# Nanobody design against CRE-CLEC-178

A phenylalanine in a loop of CRE-CLEC-178, a protein from Rhabditida nematodes, offers a broad aromatic surface to the nanobody studied here. Nothing is measured in the lab: all structures are computed, and each effect is judged from the predicted interface.

Target sequence: MWIPAENVCRSMGGHLASIKDESENLFVHKLRKKSNVWIGLNKLNDTFQVYKWSDGTEADYLNWDSSQPNEPEVDCAYMAFHQEQRGTWFDYGCREMLPQFFVCELPMP

Starting nanobody: QVQLVESGGGLVQAGGSLRLSCAASGFTGSINIMAWYRQAPGKEREWVAAIYVGGGKTKYADSVKGRFTISRDNAKNTVYLQMNSLKPEDTAVYYCYVNSRRTYWGQGTQVTVSA

Structure prediction before any mutation:
């Protein structure tokens, strides 16, 4: 679930991954082989209805899959594993049990 | 160059209707979400309605449900906001918002609803 995954990242001093450009998207995509992963993109509890990163920063770079997002009533997102090297994003329910995996972004030591 | 061109604003009496348009051009990637926001003088900008292009599903702020309809021209990257049963509290600058490879905002169009 997205909320527990964010909480794990916070307990380590970070957040679910924020992705600021295509290079960073590729880097995150390569970290998780054969797995969909939660990323920090969300609009959870947000009446403004704009996606943002869980670290509070604006989401200026976006890499939605071509048919995504497609569910206005869900508020979280994951990066899909594909045979293609694109690592595109899908909207998803923040309480869904899958994906089990996630990527944290930690501050520099 | 990405451009968002809003039109259709104006002055209307309470109970009246207006239709806003936002023509989006210059995009190199898929347009994913098109939406309308508004800002009244002295207030924060607020979300009004969104259309999710991939599935065609829509969502509305509670304050406009049943009165406003967001729609999109299938052949063009143009989003519309049909505003019916307008109230003085709908008076605001209305902004087009597009979610694609990046987020984009229009310059806004003024809507004024007189009592």
């Amino acid at each position: 679930m997205w909320i527990p995954a964010e909480n794990v990242c916070r307990s380590m001093g970070g957040h679910l991954a924020s992705i600021k450009d295509e290079s960073e998207n590729l880097f995150v995509h390569k970290l998780r082989k054969k797995s969909n992963v939660w990323i920090g993109l969300n609009k959870l509890n947000d009446t403004f209805q704009v996606y943002k990163w869980s670290d509070g920063t604006e989401a200026d770079y976006l890499n939605w899959d071509s048919s995504q997002p497609n569910e206005p009533e869900v508020d979280c997102a994951y990066m899909a594993f594909h045979q293609e090297q694109r690592g595109t994003w899908f909207d998803y329910g923040c309480r869904e049990m899958l994906p089990q995996f996630f990527v944290c972004e930690l501050p520099m030591p | 160059q990405v451009q968002l061109v809003e039109s259709g604003g104006g002055l209307v009496q309470a109970g009246g209707s207006l239709r806003l348009s936002c023509a989006a051009s210059g995009f190199t990637g898929s347009i994913n979400i098109m939406a309308w926001y508004r800002q009244a003088p002295g207030k924060e900008r607020e979300w009004v309605a969104a259309i999710y292009v991939g599935g065609g599903k829509t969502k509305y702020a509670d304050s406009v449900k049943g009165r406003f309809t967001i729609s999109r021209d299938n052949a063009k990257n143009t989003v519309y906001l049909q505003m019916n049963s307008l109230k003085p509290e709908d008076t605001a600058v209305y902004y087009c918002y597009v979610n694609s490879r990046r987020t984009y905002w229009g310059q806004g169009t003024q809507v004024t609803v007189s009592a």

Numbering runs sequentially along each chain, with no antibody scheme. The nanobody's framework residues Tyr37, Arg45, Trp47 and Trp105 surround that phenylalanine, the target's Phe48, while its CDR loops follow the target from Asp60 to Glu73. All changes are in the binder, and each step builds on the running best, initially the starting nanobody.

## Step 1

There is reason to expect that p.Gly54Asp, p.Tyr97Lys and p.Ser100Leu together make binding much weaker. Beforehand, Gly54 in CDR2 only grazes the target's Ser67 and Pro69, while in CDR3, Tyr97 lies lightly against target Val50 and Ser100 against target Leu62 and Trp64. The variant has no reliable pose to inspect. A charged lysine beside valine could be costly, as could losing glycine's flexibility. The changes are dropped.

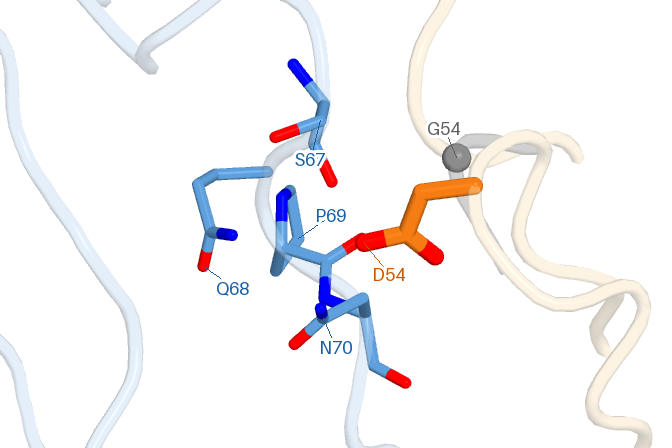
The p.Gly54Asp change, overlaid on the earlier pose near target Ser67 to Asn70, with the old side chain gray, the new one orange and target residues blue. Throughout, dashed lines are the polar contacts of just the one model drawn; a bond that most other predictions lack is treated as absent in the text.

## Step 2

Compared with the running best, p.Asn32His, p.Gly55Leu and p.Tyr97Phe produce tighter predicted binding. In CDR1, His32 keeps asparagine's contact with target Trp64 and its hydrogen bond to the Gln68 backbone, and also rests against Ser66, Gln68 and Pro69. Leu55 in CDR2 and Phe97 turn marginal contacts into real packing on the target's Asn70 and Val50, respectively. Fuller surface coverage plausibly explains the gain, though no one change can claim it. All three carry forward.

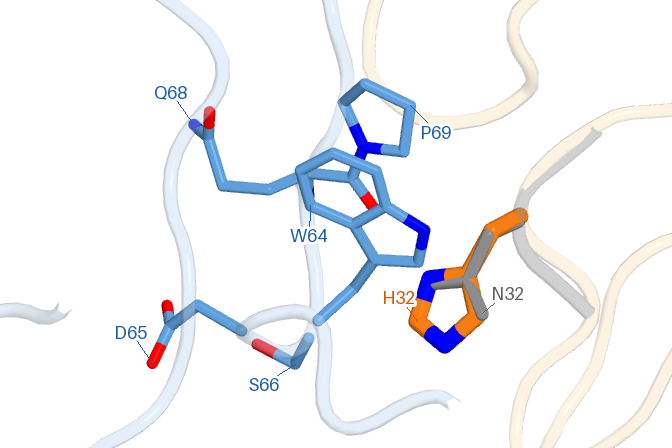
The p.Asn32His change beside target Trp64, Ser66, Gln68 and Pro69.

## Step 3

As modelled, p.Tyr52Ser with p.Leu55Ile is a large loss for binding. In the running best, the CDR2 residue Tyr52 lies across the target's Pro69, Asn70, Glu71 and Pro72, and Leu55 adjoins Asn70. The variant finds no dependable placement. Aromatic rings pair well with prolines, and serine is probably too small to cover this stretch, although the branching of isoleucine may also matter. Neither change is kept.

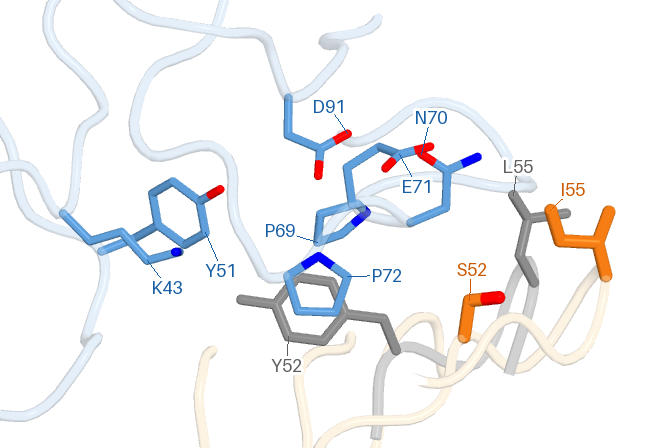
The p.Tyr52Ser and p.Leu55Ile changes near target Pro69 to Pro72.

## Step 4

The combination of p.Gly29Tyr, p.His32Pro and p.Leu55Gly is expected to make binding much weaker. Gly29 in CDR1 has no consistent target partner, but the other changes remove the histidine that bonds to the target's Gln68 backbone and the leucine against its Asn70. The resulting pose is uncertain. Proline cannot donate a hydrogen bond and may also distort CDR1. The running best stands.

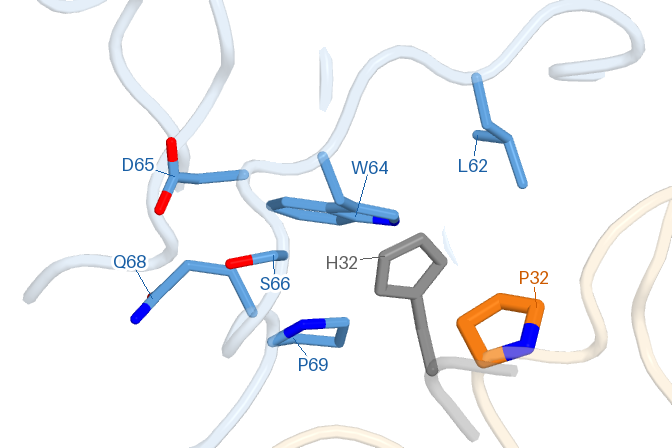
The p.His32Pro change near target Trp64, Ser66, Gln68 and Pro69.

## Step 5

Against the running best, p.Tyr52Arg and p.Gly54Leu produce far looser predicted binding. The model cannot place this variant with confidence. Arginine might seem suited to the target's Glu71, but it is probably a poor substitute for a ring lying across Pro69 and Pro72. Leucine also adds bulk where glycine only skims target Ser67 and Pro69. Both are discarded.

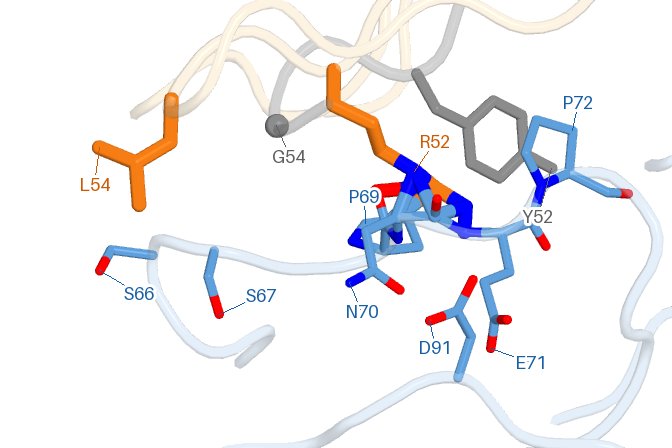
The p.Tyr52Arg and p.Gly54Leu changes near target Ser67 and Pro69 to Pro72.

## Step 6

On the model's reading, p.Tyr52Lys with p.Gly54Asp is a major loss for binding. Again no trustworthy pose emerges. A flexible, charged lysine replaces the flat surface that meets the target's prolines, and aspartate may restrict the CDR2 turn near target Ser67. Either could be responsible, and neither carries forward.

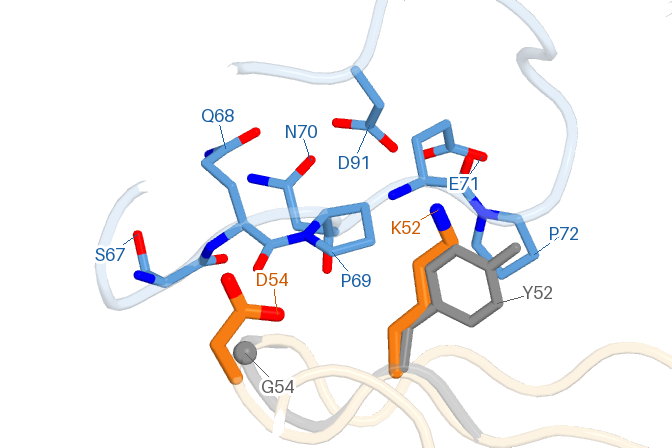
The p.Tyr52Lys and p.Gly54Asp changes, overlaid on the earlier pose near target Ser67 to Pro72.

## Step 7

There is reason to expect that p.His32Arg and p.Arg101Tyr make binding weaker. Arg32 hydrogen-bonds to the target backbone at Trp64, Asp65 and Gln68 and still leans on Trp64 and Pro69, but it gives up histidine's packing on Ser66 and Gln68. In CDR3, Tyr101 preserves the backbone-to-backbone bond with target Leu62. Extra hydrogen bonds evidently do not guarantee a gain, perhaps because a compact ring fits better. The pair is set aside.

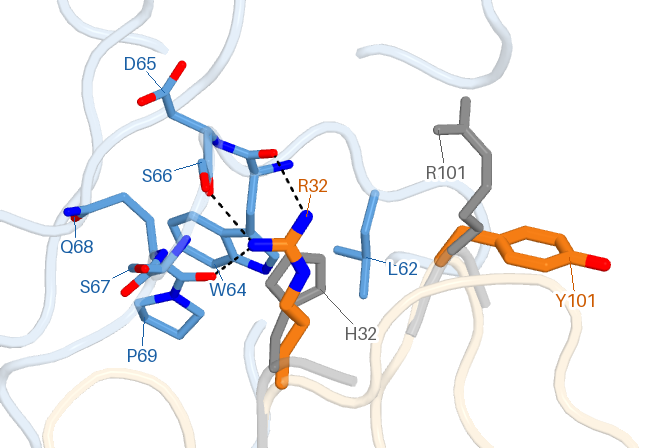
The p.His32Arg and p.Arg101Tyr changes beside target Leu62 and Trp64 to Pro69.

## Step 8

Relative to the running best, p.Tyr52Arg and p.Gly54Gln produce much looser predicted binding. The tyrosine covering target Pro69 to Pro72 is gone, and the pose is unresolved. Polar glutamine at binder position 54 does no more to rescue Arg52 than leucine does in step 5, which points toward the missing ring without clearing the glycine replacement. Both are dropped.

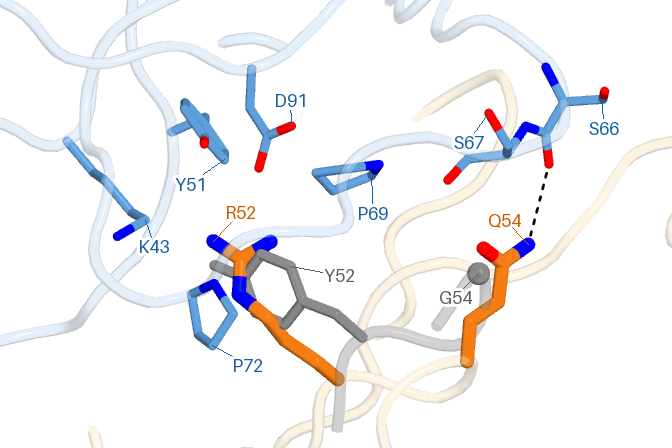
The p.Tyr52Arg and p.Gly54Gln changes near target Ser67, Pro69 and Pro72.

## Step 9

As modelled, p.Ser30Tyr with p.Asn99Val is a gain for binding. Tyr30 in CDR1 settles against the target's Ser66, which serine scarcely reaches. In CDR3, Val99 only brushes target Leu62 and Trp64, whereas asparagine sits firmly against Leu62. The added CDR1 contact may help, or valine may favor a useful CDR3 shape that contacts do not reveal. Both join the running best.

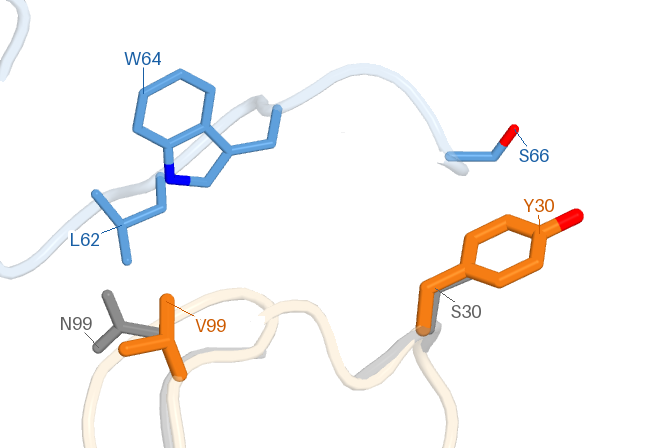
The p.Asn99Val and p.Ser30Tyr changes near target Leu62, Trp64 and Ser66.

## Step 10

Together, p.His32Asn, p.Leu55Ala and p.Val99Gln are expected to make binding much weaker. Asn32 retains the target's Trp64 and the Gln68 backbone bond but no longer packs on Ser66, Gln68 or Pro69. Ala55 still meets target Asn70, and Gln99 gains packing on Leu62 and a hydrogen bond to Trp64. Binder Tyr30 shifts from Ser66 to Ser67, and binder Lys59 adds a bond to the Pro72 backbone. The new bonds apparently fail to offset the thinner packing, and none of the changes is kept.

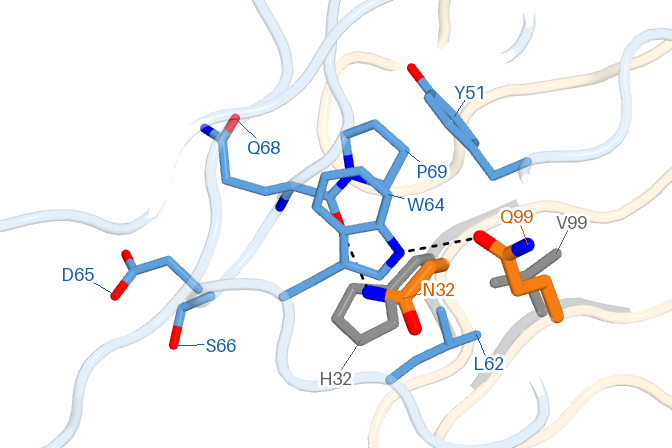
The p.His32Asn and p.Val99Gln changes beside target Leu62, Trp64, Gln68 and Pro69.

## Step 11

Compared with the running best, p.Tyr30Met and p.Lys57Gly produce looser predicted binding. Met30 maintains contact with target Ser66, although binder His32 loses it. In CDR2, Lys57 lies along the target's Glu71 and Pro72 and forms a salt bridge with Glu71, while glycine keeps only a faint touch on Pro72. The lost charge pair is the likelier cause. The running best is unchanged.

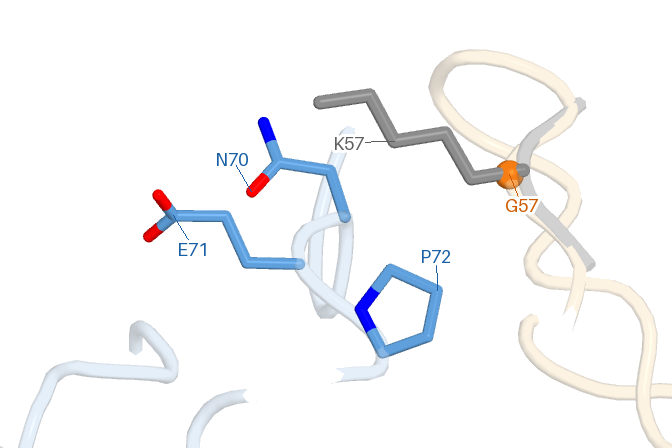
The p.Lys57Gly change beside target Asn70, Glu71 and Pro72.

## Step 12

On the model's reading, p.Tyr30Asp with p.Thr103Asn is a gain for binding. Asp30 trades tyrosine's packing on target Ser66 for a hydrogen bond, a natural pairing of carboxylate and hydroxyl. Asn103 in CDR3 lightly touches the target's Val50, Ala59 and Leu62, where threonine grazes only Leu62. The new bond is the more visible explanation, but the two effects cannot be separated. Both carry forward.

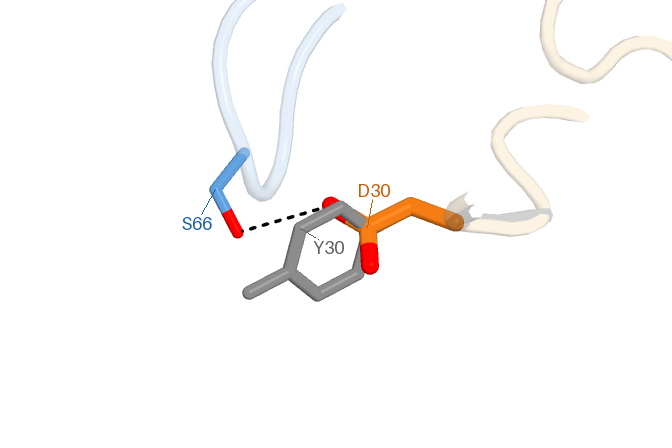
The p.Tyr30Asp change beside target Ser66.

## Step 13

There is reason to expect that p.Ile33Met, p.Leu55Pro and p.Thr58Ser make binding weaker. In CDR1, Met33 abandons isoleucine's hold on target Pro69 and just reaches Gln49. In CDR2, Pro55 still meets Asn70, while Ser58 loses a faint contact with Pro72. Binder Tyr52 slips off Asn70 and Glu71, and Lys57 packs less on Glu71, although Lys59 gains a bond to the Pro72 backbone. This suggests that CDR2 sits less snugly. All three are dropped.

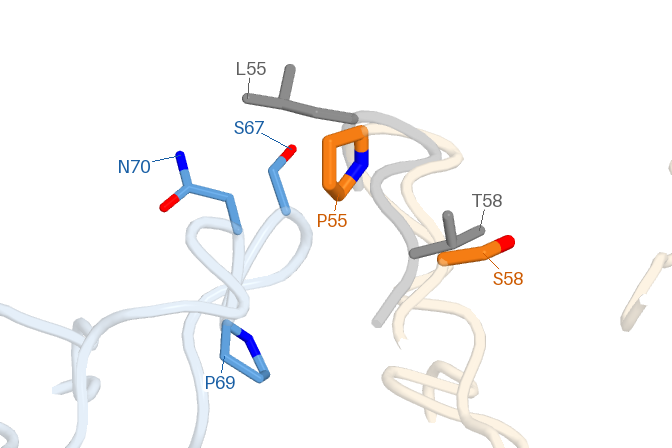
The p.Leu55Pro and p.Thr58Ser changes, with target Ser67, Pro69 and Asn70.

## Step 14

Against the running best, p.Gly54Leu and p.Lys57Ile produce far looser predicted binding. Leu54 gains packing on target Ser67, and Ile57 stays against Pro72 but cannot form the Glu71 salt bridge. The binder's His32, Tyr52 and Leu55 lose packing on Gln68, Glu71 and Asn70, respectively, while Lys59 picks up the Pro72 backbone bond. Bulk at position 54 may displace its neighbors, compounding the lost charge. Neither change is kept.

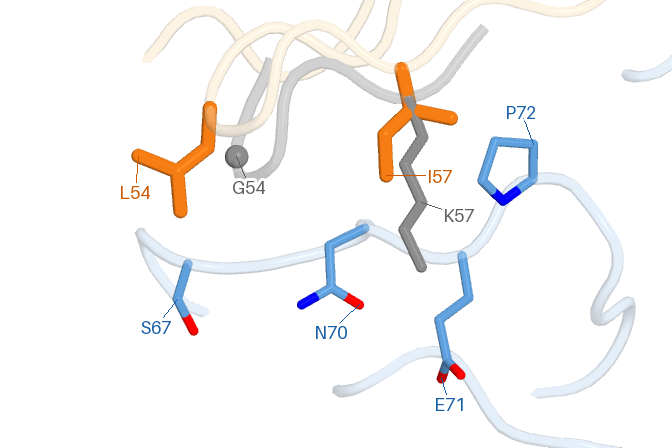
The p.Lys57Ile and p.Gly54Leu changes beside target Ser67 and Asn70 to Pro72.

## Step 15

As modelled, p.Lys57Tyr with p.Ser100Trp is a loss for binding. Tyr57 covers target Pro72 but forfeits Glu71, and binder Tyr52 comes away from Asn70 and Glu71. Trp100, for all its size, has no more than serine's glancing contact with target Leu62. Like glycine and isoleucine, a ring at position 57 seems unable to stand in for the positive charge. The running best stands.

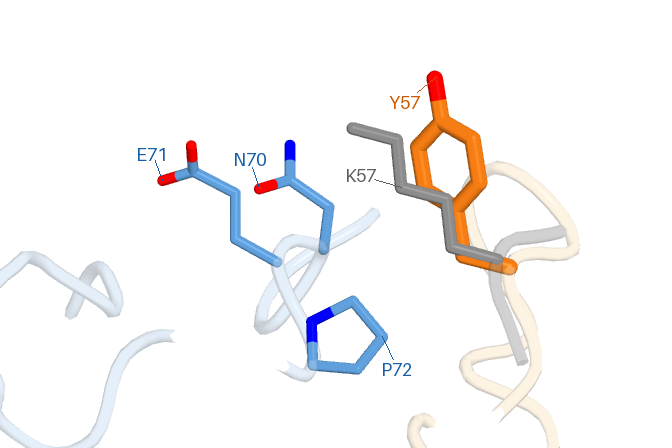
The p.Lys57Tyr change beside target Asn70, Glu71 and Pro72.

## Step 16

The set of p.Asp30Ser, p.Ile33Thr and p.Leu55Phe is expected to make binding weaker. Ser30 loses the hydrogen bond to target Ser66, and the smaller, more polar Thr33 hardly reaches Pro69. Phe55 meets Asn70 as leucine does, with no new partner, and binder Tyr52 loses Glu71. The weakened CDR1 contacts offer a plausible explanation. These changes are set aside.

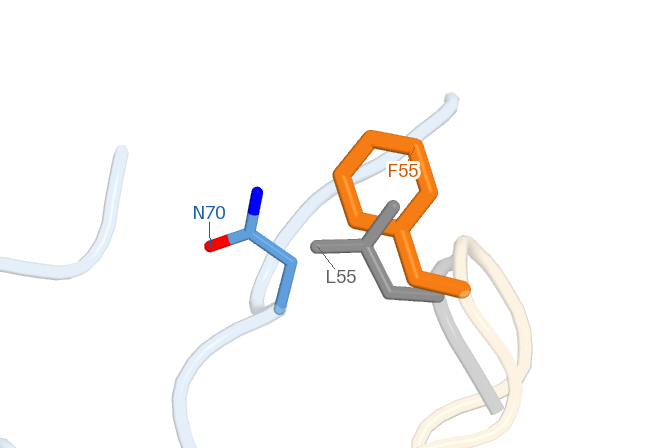
The p.Leu55Phe change beside target Asn70.

## Step 17

Relative to the running best, p.His32Pro, p.Gly54Lys and p.Phe97Tyr produce much looser predicted binding. Pro32 still rests on the target's Gln68 and Pro69 but loses both Trp64 and the Gln68 backbone bond. Lys54 only skims Ser67, and Tyr97 keeps the Val50 contact. Binder Asn103 gains a bond to the Ala59 backbone, while Lys57 loses packing on Glu71. Proline does the clearest damage to the contacts, though the other changes may contribute. None carries forward.

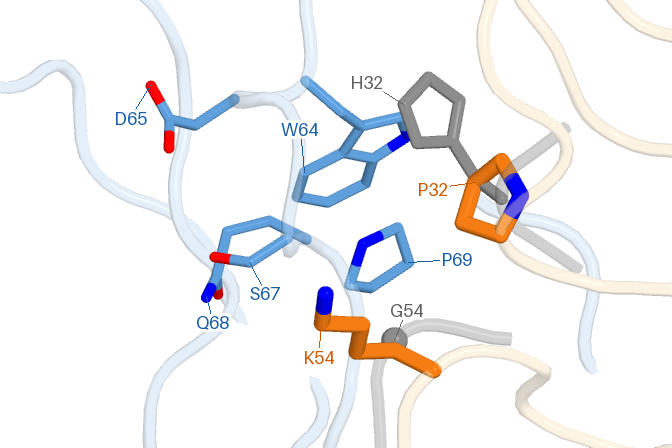
The p.His32Pro and p.Gly54Lys changes near target Trp64, Ser67, Gln68 and Pro69.

## Step 18

On the model's reading, p.His32Asn, p.Val99Gln and p.Asn103Thr are a large loss for binding. Asn32 keeps the target's Trp64, Pro69 and the Gln68 backbone bond, losing only its packing on Gln68. Gln99 again packs on Leu62 and bonds to Trp64, while Thr103 has no lasting contact. These modest differences do not explain so large a drop, though step 10 shares the Asn32 and Gln99 pair and fares similarly. The changes are dropped.

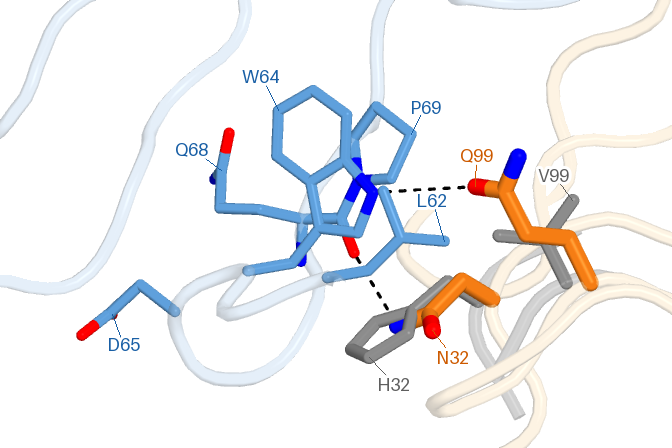
The p.His32Asn and p.Val99Gln changes beside target Leu62, Trp64, Gln68 and Pro69.

## The resulting design

The best design is that of step 12, carrying p.Ser30Asp, p.Asn32His, p.Gly55Leu, p.Tyr97Phe, p.Asn99Val and p.Thr103Asn relative to the start. Its interface is modelled with confidence, and its predicted binding is far better than the starting nanobody's.

Final sequence: QVQLVESGGGLVQAGGSLRLSCAASGFTGDIHIMAWYRQAPGKEREWVAAIYVGLGKTKYADSVKGRFTISRDNAKNTVYLQMNSLKPEDTAVYYCFVVSRRNYWGQGTQVTVSA

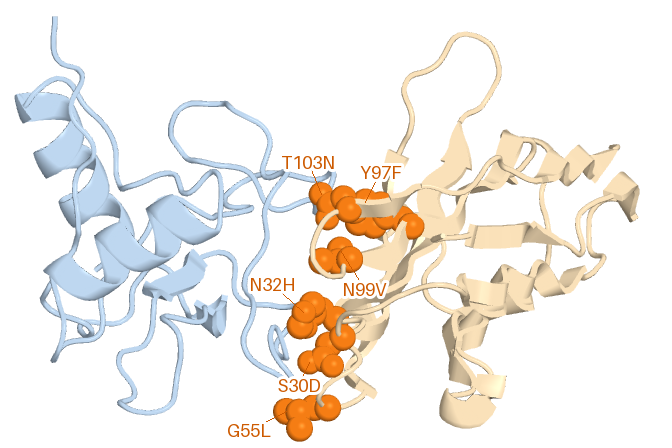
The whole final complex, with the target pale blue, the binder pale orange and side chains that differ from the start as orange spheres.

## What this target wants

The predictions favor rings and compact nonpolar side chains along the target's loops: binder Tyr52 across Pro69 to Pro72, His32 against Trp64 and bonded to the Gln68 backbone, Ile33 on Pro69, Leu55 on Asn70 and Phe97 on Val50. They also favor well-placed polar partners, with binder Lys57 opposite Glu71 and Asp30 at Ser66. The framework around target Phe48 and the salt bridge from binder Lys59 to Glu73 persist from the start, but no step changes those residues.

In the binder, the predictions argue against replacing Gly54, putting a small or charged residue at 52, removing the charge at 57, placing proline at 32, or pairing Asn32 with Gln99. Every step combines changes, so these preferences are inferred from patterns, and the recurring one is that an extra hydrogen bond or a bigger side chain helps little when existing contacts are lost.